# Varying a nanobody against mannose-1-phosphate guanylyltransferase/mannose-6-phosphate isomerase

The target was mannose-1-phosphate guanylyltransferase/mannose-6-phosphate isomerase, or possibly one domain of it: MQGFVDNIEALTEQNEDFRRVLYTGHNLQLVLMTLQPGDEIGEEVHDDRDQFFRIEVGSGEIWIDGKANQVKADDGIIVPQGASHNVVNTGKEPLRLYTIYGPPEHIDGTVHATAADAETGHEHFDGKTTE

The starting nanobody, numbered sequentially along its chain, was: QLQLVESGGGLVQPGGSLRLSCEASGFTVSTSYNGWYRQAPGKQRELVAFIFRAGSTYYADSVKGRFTISRDNAKNTVYLQMNSLRPEDTAIYYCATRIPLWIDTTELKEYWGKGTPVTVSS

In silico complex, binder last:
Amino acid sequence: MQGFVDNIEALTEQNEDFRRVLYTGHNLQLVLMTLQPGDEIGEEVHDDRDQFFRIEVGSGEIWIDGKANQVKADDGIIVPQGASHNVVNTGKEPLRLYTIYGPPEHIDGTVHATAADAETGHEHFDGKTTE
Amino acid sequence: QLQLVESGGGLVQPGGSLRLSCEASGFTVSTSYNGWYRQAPGKQRELVAFIFRAGSTYYADSVKGRFTISRDNAKNTVYLQMNSLRPEDTAIYYCATRIPLWIDTTELKEYWGKGTPVTVSS
Repeated sequence: MQGFVDNIEALTEQNEDFRRVLYTGHNLQLVLMTLQPGDEIGEEVHDDRDQFFRIEVGSGEIWIDGKANQVKADDGIIVPQGASHNVVNTGKEPLRLYTIYGPPEHIDGTVHATAADAETGHEHFDGKTTE
Repeated sequence: QLQLVESGGGLVQPGGSLRLSCEASGFTVSTSYNGWYRQAPGKQRELVAFIFRAGSTYYADSVKGRFTISRDNAKNTVYLQMNSLRPEDTAIYYCATRIPLWIDTTELKEYWGKGTPVTVSS
């Protein structure tokens, strides 16, 4: 197996897709996200996973169980399983981040170019890893 | 002049329903972040329901499945439909909104209505 070794800051800064799955292991999934101004990931609860976020560019809010938290570049965020959450770009610049699901949430190789594409292209992890 | 005016509160029996309205003026509800909060006597104000600018919603656990937040863009109004009301839902209900003050800032300004009282008792 090769694994994944790359500059994720640079990949996150260059990403233009709303969601792009980069690597899917059995217990961790690395995903790039870029939210345009006014975009949001959408209010959701993950019953069976924790989720880590790292903000690389921009600013906005993460709502966790109804509480708004301001976030900016270099902030790290952990949403524990069972917590309701939403990431919102309240700014005027793109919000660029990467996220790690533990365990995977999305089908390996998924790309949603826009928030609208993600809204209509619902999918869920099918057990197939990158390697 | 930005204003939020709540209406629709009152006295209702347990198990009953009420629909609260929050009419907005001076801004557009479809481009803002809107919520309903409540405060019972002697308690801190708590978030009840929230609708994000893009349309996703949040509900407090105590009201999930019973309350629904919505917007009517034509009437510039935010609603809270409250079903299966319980005595513990008794509170003053407040509409709040968060909007950007200037296009070049990420800071949101928060505005509040005066509140509408809801009493649930037999």

All structures and effects on binding described here were predicted by a model, not measured in a laboratory.

The first design, F52R in the nanobody's CDR2, ranked worse than the start. The phenylalanine had rested against target W63, N86 and V88, and with arginine the model found no convincing pose. A flexible, charged side chain was probably a poor substitute for a ring on that largely nonpolar patch.

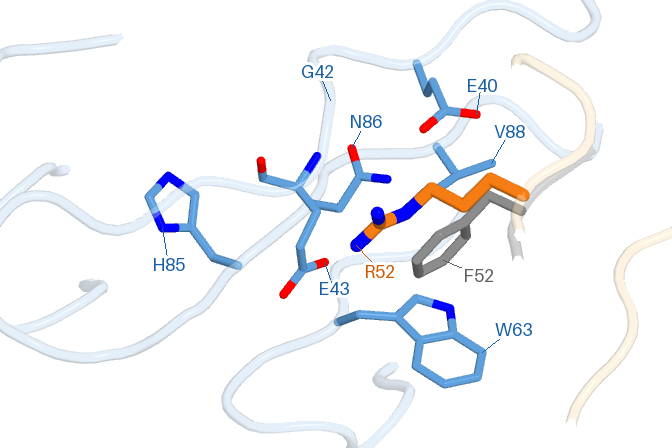
F52R overlaid on the earlier pose, with the old side chain gray, the new one orange and target residues, including W63, N86 and V88, blue. Each close-up shows one of several predicted models, with close polar atoms joined by dashes; the description keeps to bonds found in a majority of the models.

Y58R, also in CDR2, underperformed the start in silico. Tyrosine had lain against target E43, D65, G66 and S84 and hydrogen-bonded to the D65 backbone. Despite those acidic neighbors, the arginine design could not be placed reliably, suggesting that shape mattered more than opposite charge.

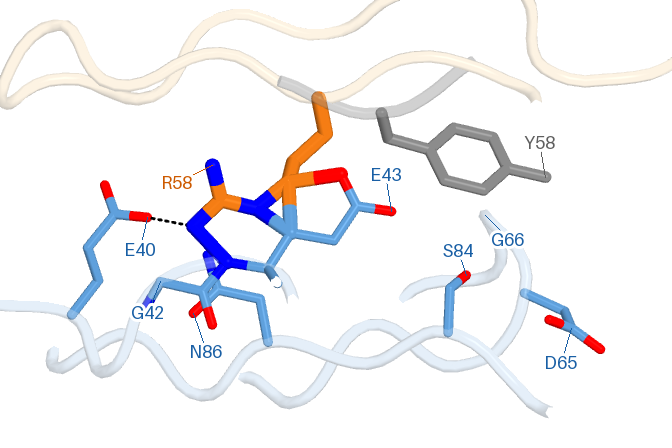
Y58R near target E43, D65, G66 and S84.

I103D in CDR3 ranked better and became the best design so far. Both residues only grazed target K92, though aspartate may have suited the lysine's positive surroundings. Nearby, binder T106 gained contact with target S59 and a backbone hydrogen bond to T90.

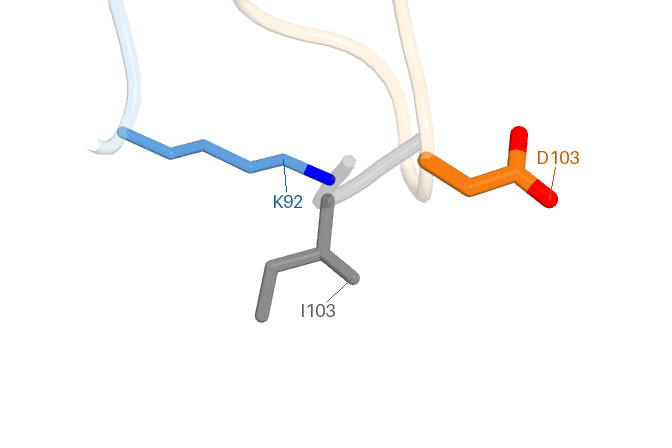
I103D beside target K92.

Adding F50V in CDR2 to the I103D design made it rank far worse. Phenylalanine had leaned on target W63, and the valine design had no dependable pose. Short, branched valine probably could not reach the tryptophan.

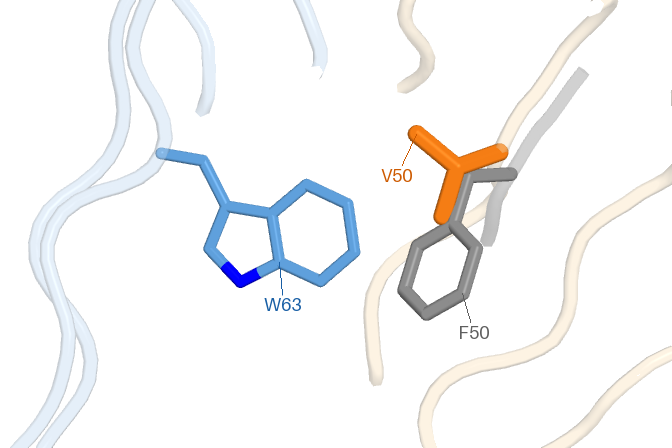
F50V beside target W63.

F50L underperformed the best design so far in silico. Leucine kept the contact with target W63, but despite new contacts elsewhere, binder S56 lost its hydrogen bonds to target E40 and N86, and binder T106 lost its bond to T90. Leucine seemed only a partial replacement for a flat ring.

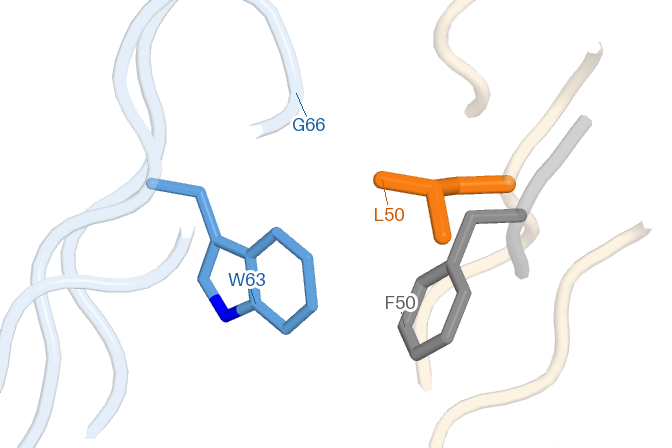
F50L with target W63 and G66.

With R53I in CDR2, the ranking was about level, and the mutation was not kept. Arginine had rested on target G38, which isoleucine only brushed. Binder W102 gained contacts with target P37 and G91, perhaps offsetting the loss of binder T106's hydrogen bond to T90.

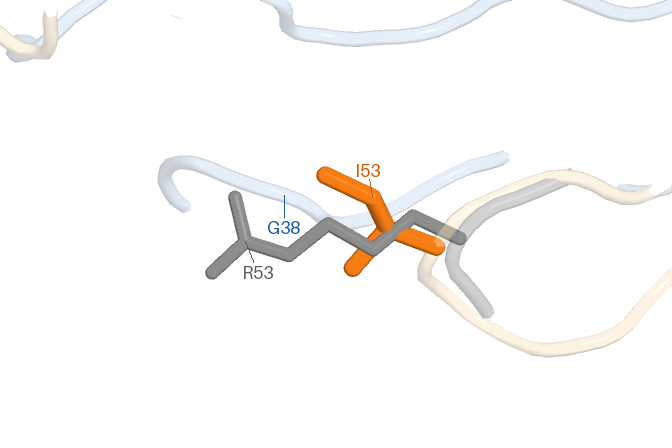
R53I beside target G38.

R98G in CDR3 ranked far worse. Arginine had formed a salt bridge with target E61, and with glycine no credible complex emerged. Losing the charge pair was the likely cause, although glycine may also have loosened the loop.

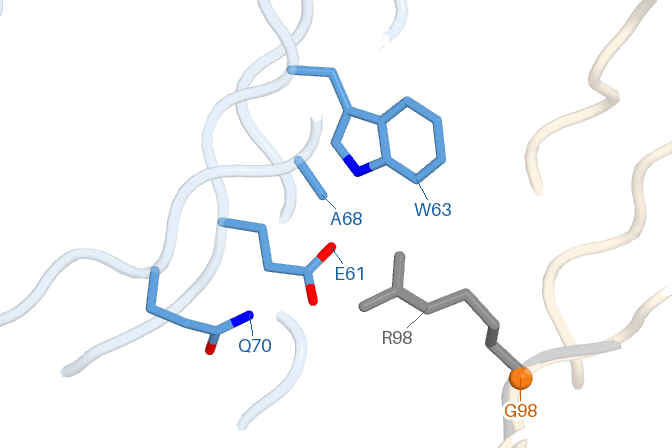
R98G overlaid on the earlier pose, near target E61, W63, A68 and Q70.

F52R, now made on the I103D design, underperformed it by a wide margin in silico. The ring that had covered target W63, N86 and V88 was gone, and the nanobody's placement again became uncertain.

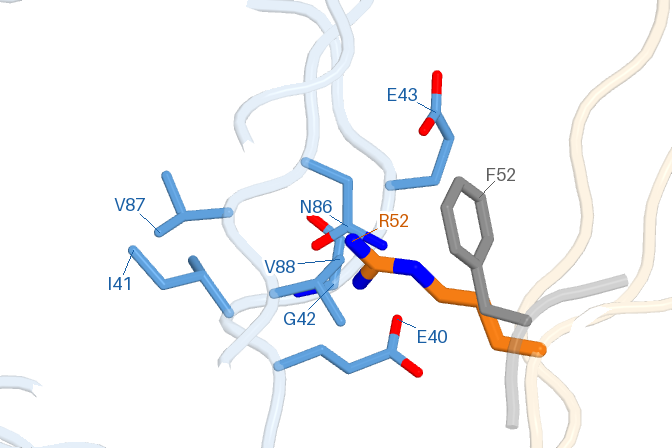
F52R overlaid on the earlier pose, near target E40, E43, N86 and V88.

S56N in CDR2 ranked worse. Serine had hydrogen-bonded to both target E40 and N86, whereas asparagine kept only the E40 bond and lay against G42. Binder Y58 also lost contact with target E43. The short hydroxyl side chain apparently fitted between its partners better than a longer amide.

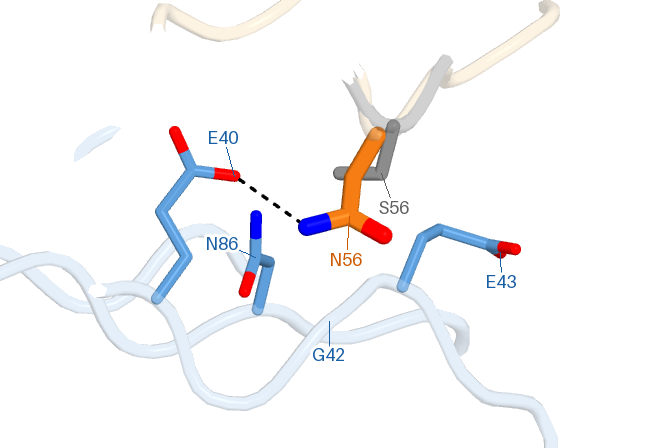
S56N among target E40, G42, E43 and N86.

The F52T design ranked far worse than the best design so far. No trustworthy pose remained, probably because small, polar threonine could not span target W63, N86 and V88 as phenylalanine had.

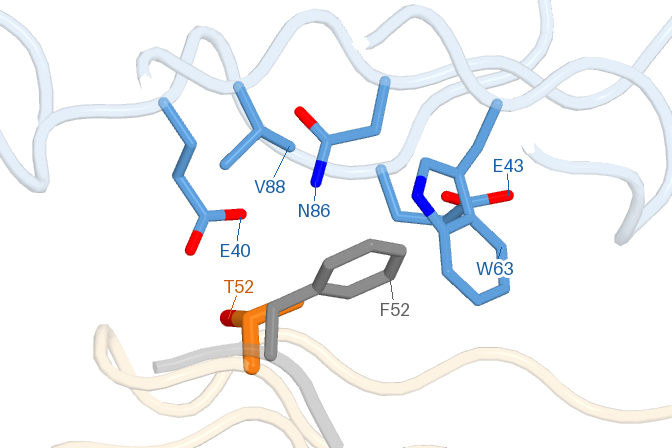
F52T overlaid on the earlier pose, near target W63, N86 and V88.

T106A in CDR3 outperformed the best design so far in silico and was carried forward with I103D. Alanine kept the contact with target S59 and the backbone hydrogen bond to T90, and also settled against T90. Binder W102 gained contacts with target P37 and T90, and binder F52 with E40. A smaller side chain may have let the loop sit closer.

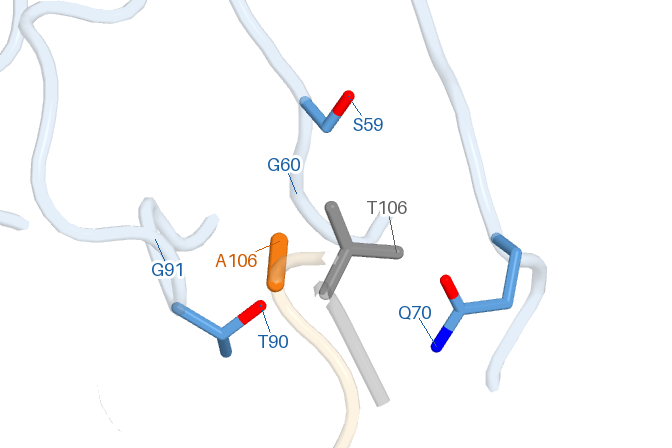
T106A near target S59, T90 and G91.

E107K, next door in CDR3, ranked worse. Glutamate and lysine alike only skimmed target Q70, so the contacts did not explain the cost of reversing this charge.

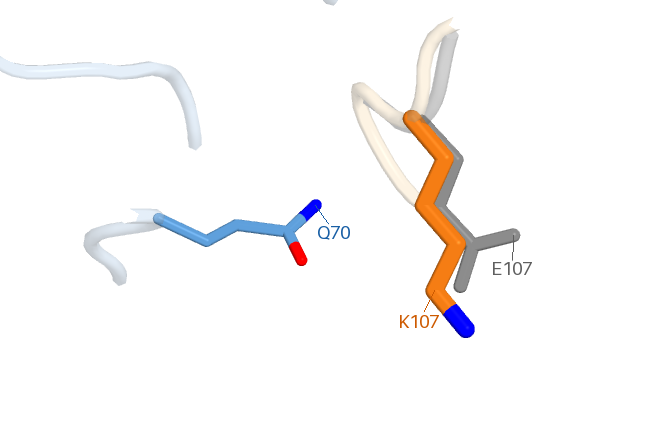
E107K beside target Q70.

F50Y ranked better and joined I103D and T106A. Tyrosine kept an aromatic ring against target W63, which binder L47 now reached too. Backbone hydrogen bonding to target E40 moved from binder A54 to G55 and S56, while binder F52 lost contact with E40 and W102 with target P37. The added hydroxyl had no evident partner, so the benefit may have come from this resettling.

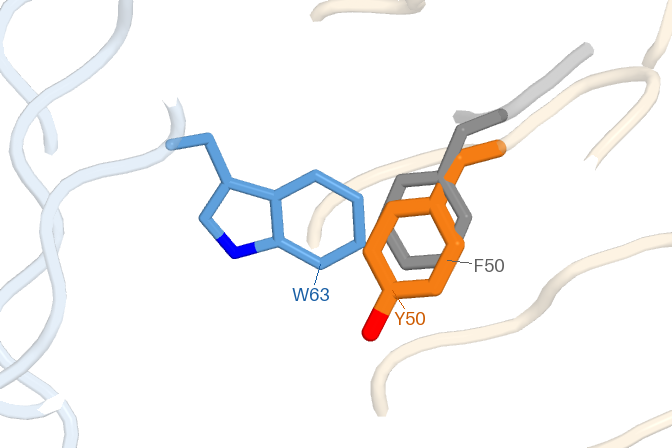
F50Y beside target W63.

A106G left the ranking essentially unchanged, so alanine stayed. Glycine held the backbone hydrogen bond to target T90 and traded packing against S59 for another. Binder D103 gained a backbone bond to target K92 and binder W102 added contacts, but binder D104 lost its salt bridge to K92 and L47 its contact with target W63. These changes may have canceled out.

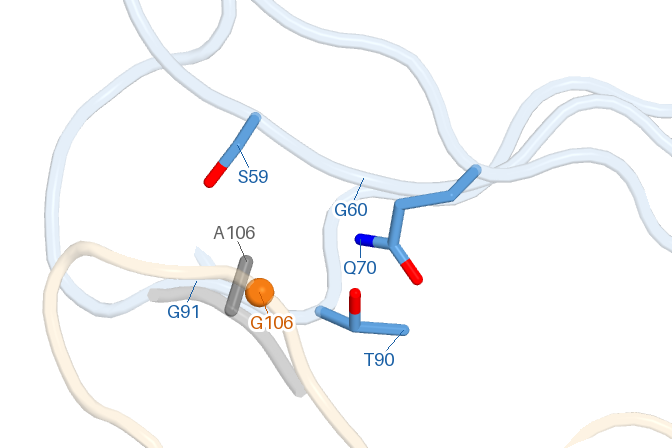
A106G near target S59, T90 and G91.

F52L heavily underperformed the best design so far in silico. With leucine replacing the ring on target W63, N86 and V88, the model could not settle on a pose. Being hydrophobic was apparently not enough here without a broad aromatic face.

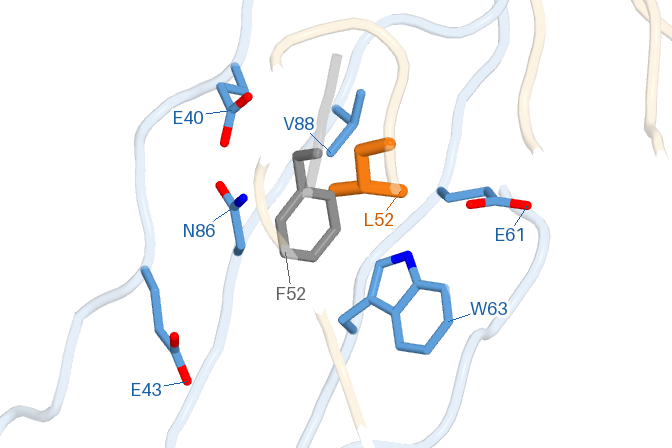
F52L near target W63, N86 and V88.

The design carrying Y58K ranked far worse. Tyrosine had touched target E43, D65 and G66 and hydrogen-bonded to the D65 backbone, while lysine left the complex poorly defined. As with arginine, positive charge seemed unable to replace the ring and its hydroxyl.

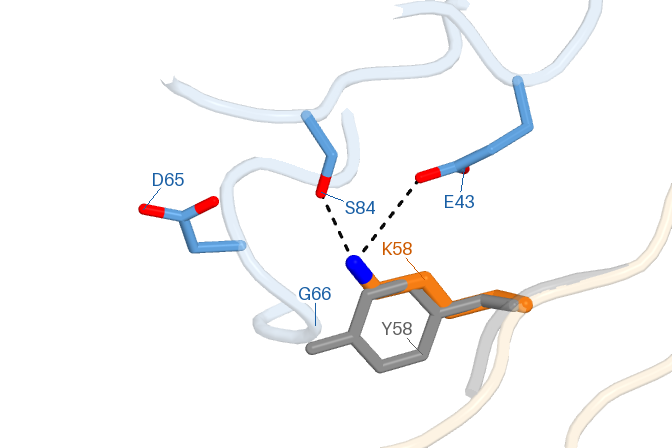
Y58K near target E43, D65, G66 and S84.

R53M outperformed the best design so far in silico and was kept. Methionine, like arginine in this design, made only glancing contact with target G38. Binder W102 regained target P37, and binder Y33 lost V88. These shifts offered no clear explanation, and charge removal alone seemed insufficient, since isoleucine had made little difference in an earlier design.

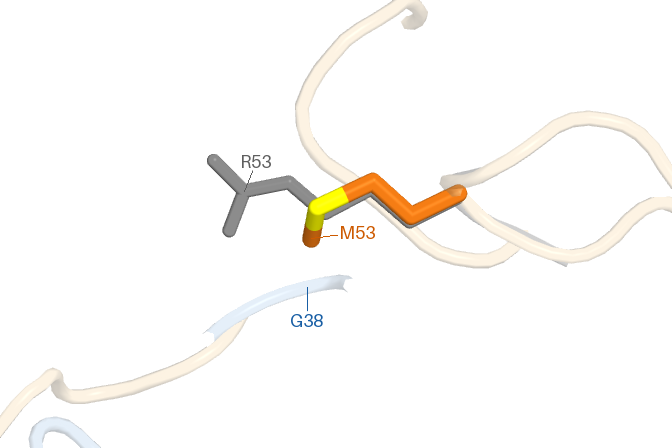
R53M beside target G38.

A54I in CDR2 ranked far worse. Isoleucine still lay against target E40, and both it and binder M53 gained backbone hydrogen bonds to that residue, but binder G55 and S56 lost theirs. Binder L47 also lost contact with target W63. The added bulk probably pushed the turn into a less favorable arrangement.

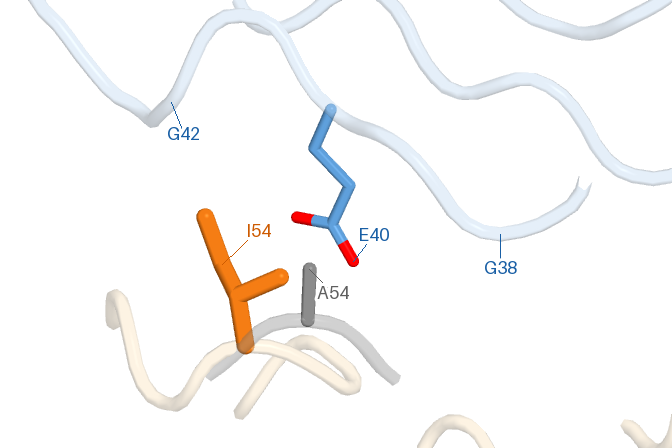
A54I near target G38, E40 and G42.

The best design overall was F50Y+R53M+I103D+T106A, which ranked far better than the start and had a confidently predicted interface: QLQLVESGGGLVQPGGSLRLSCEASGFTVSTSYNGWYRQAPGKQRELVAYIFMAGSTYYADSVKGRFTISRDNAKNTVYLQMNSLRPEDTAIYYCATRIPLWDDTAELKEYWGKGTPVTVSS

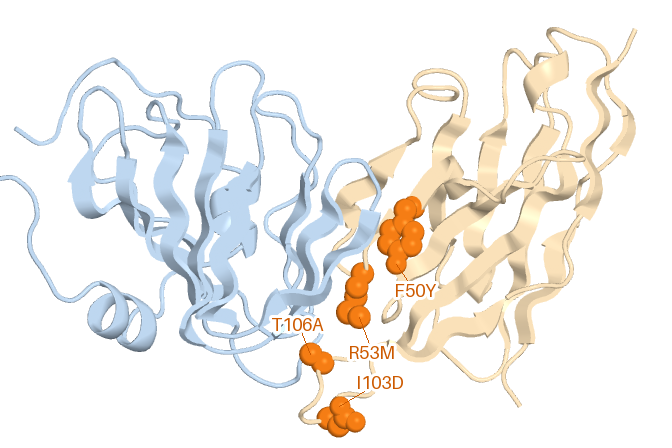
The final complex, with the target pale blue, the binder pale orange and the side chains of F50Y+R53M+I103D+T106A as orange spheres.

Against this target, the predictions favored an interface built on three aromatic binder residues and a salt bridge. Y50 rested on target W63, F52 covered W63, N86 and V88, and Y58 lay across E43, D65, G66 and S84, while binder R98 paired with target E61.

Around those anchors, they favored small binder side chains: alanine at 54 and serine at 56 beside target E40, and alanine or glycine at 106 beside target S59 and T90. At the edges they preferred M53, D103 and E107 in the binder, for less certain reasons. The changes to avoid for predicted binding were replacing the rings with aliphatic, small polar or positive side chains, even near acidic target residues, removing R98, enlarging positions 54 or 56, and putting lysine at 107.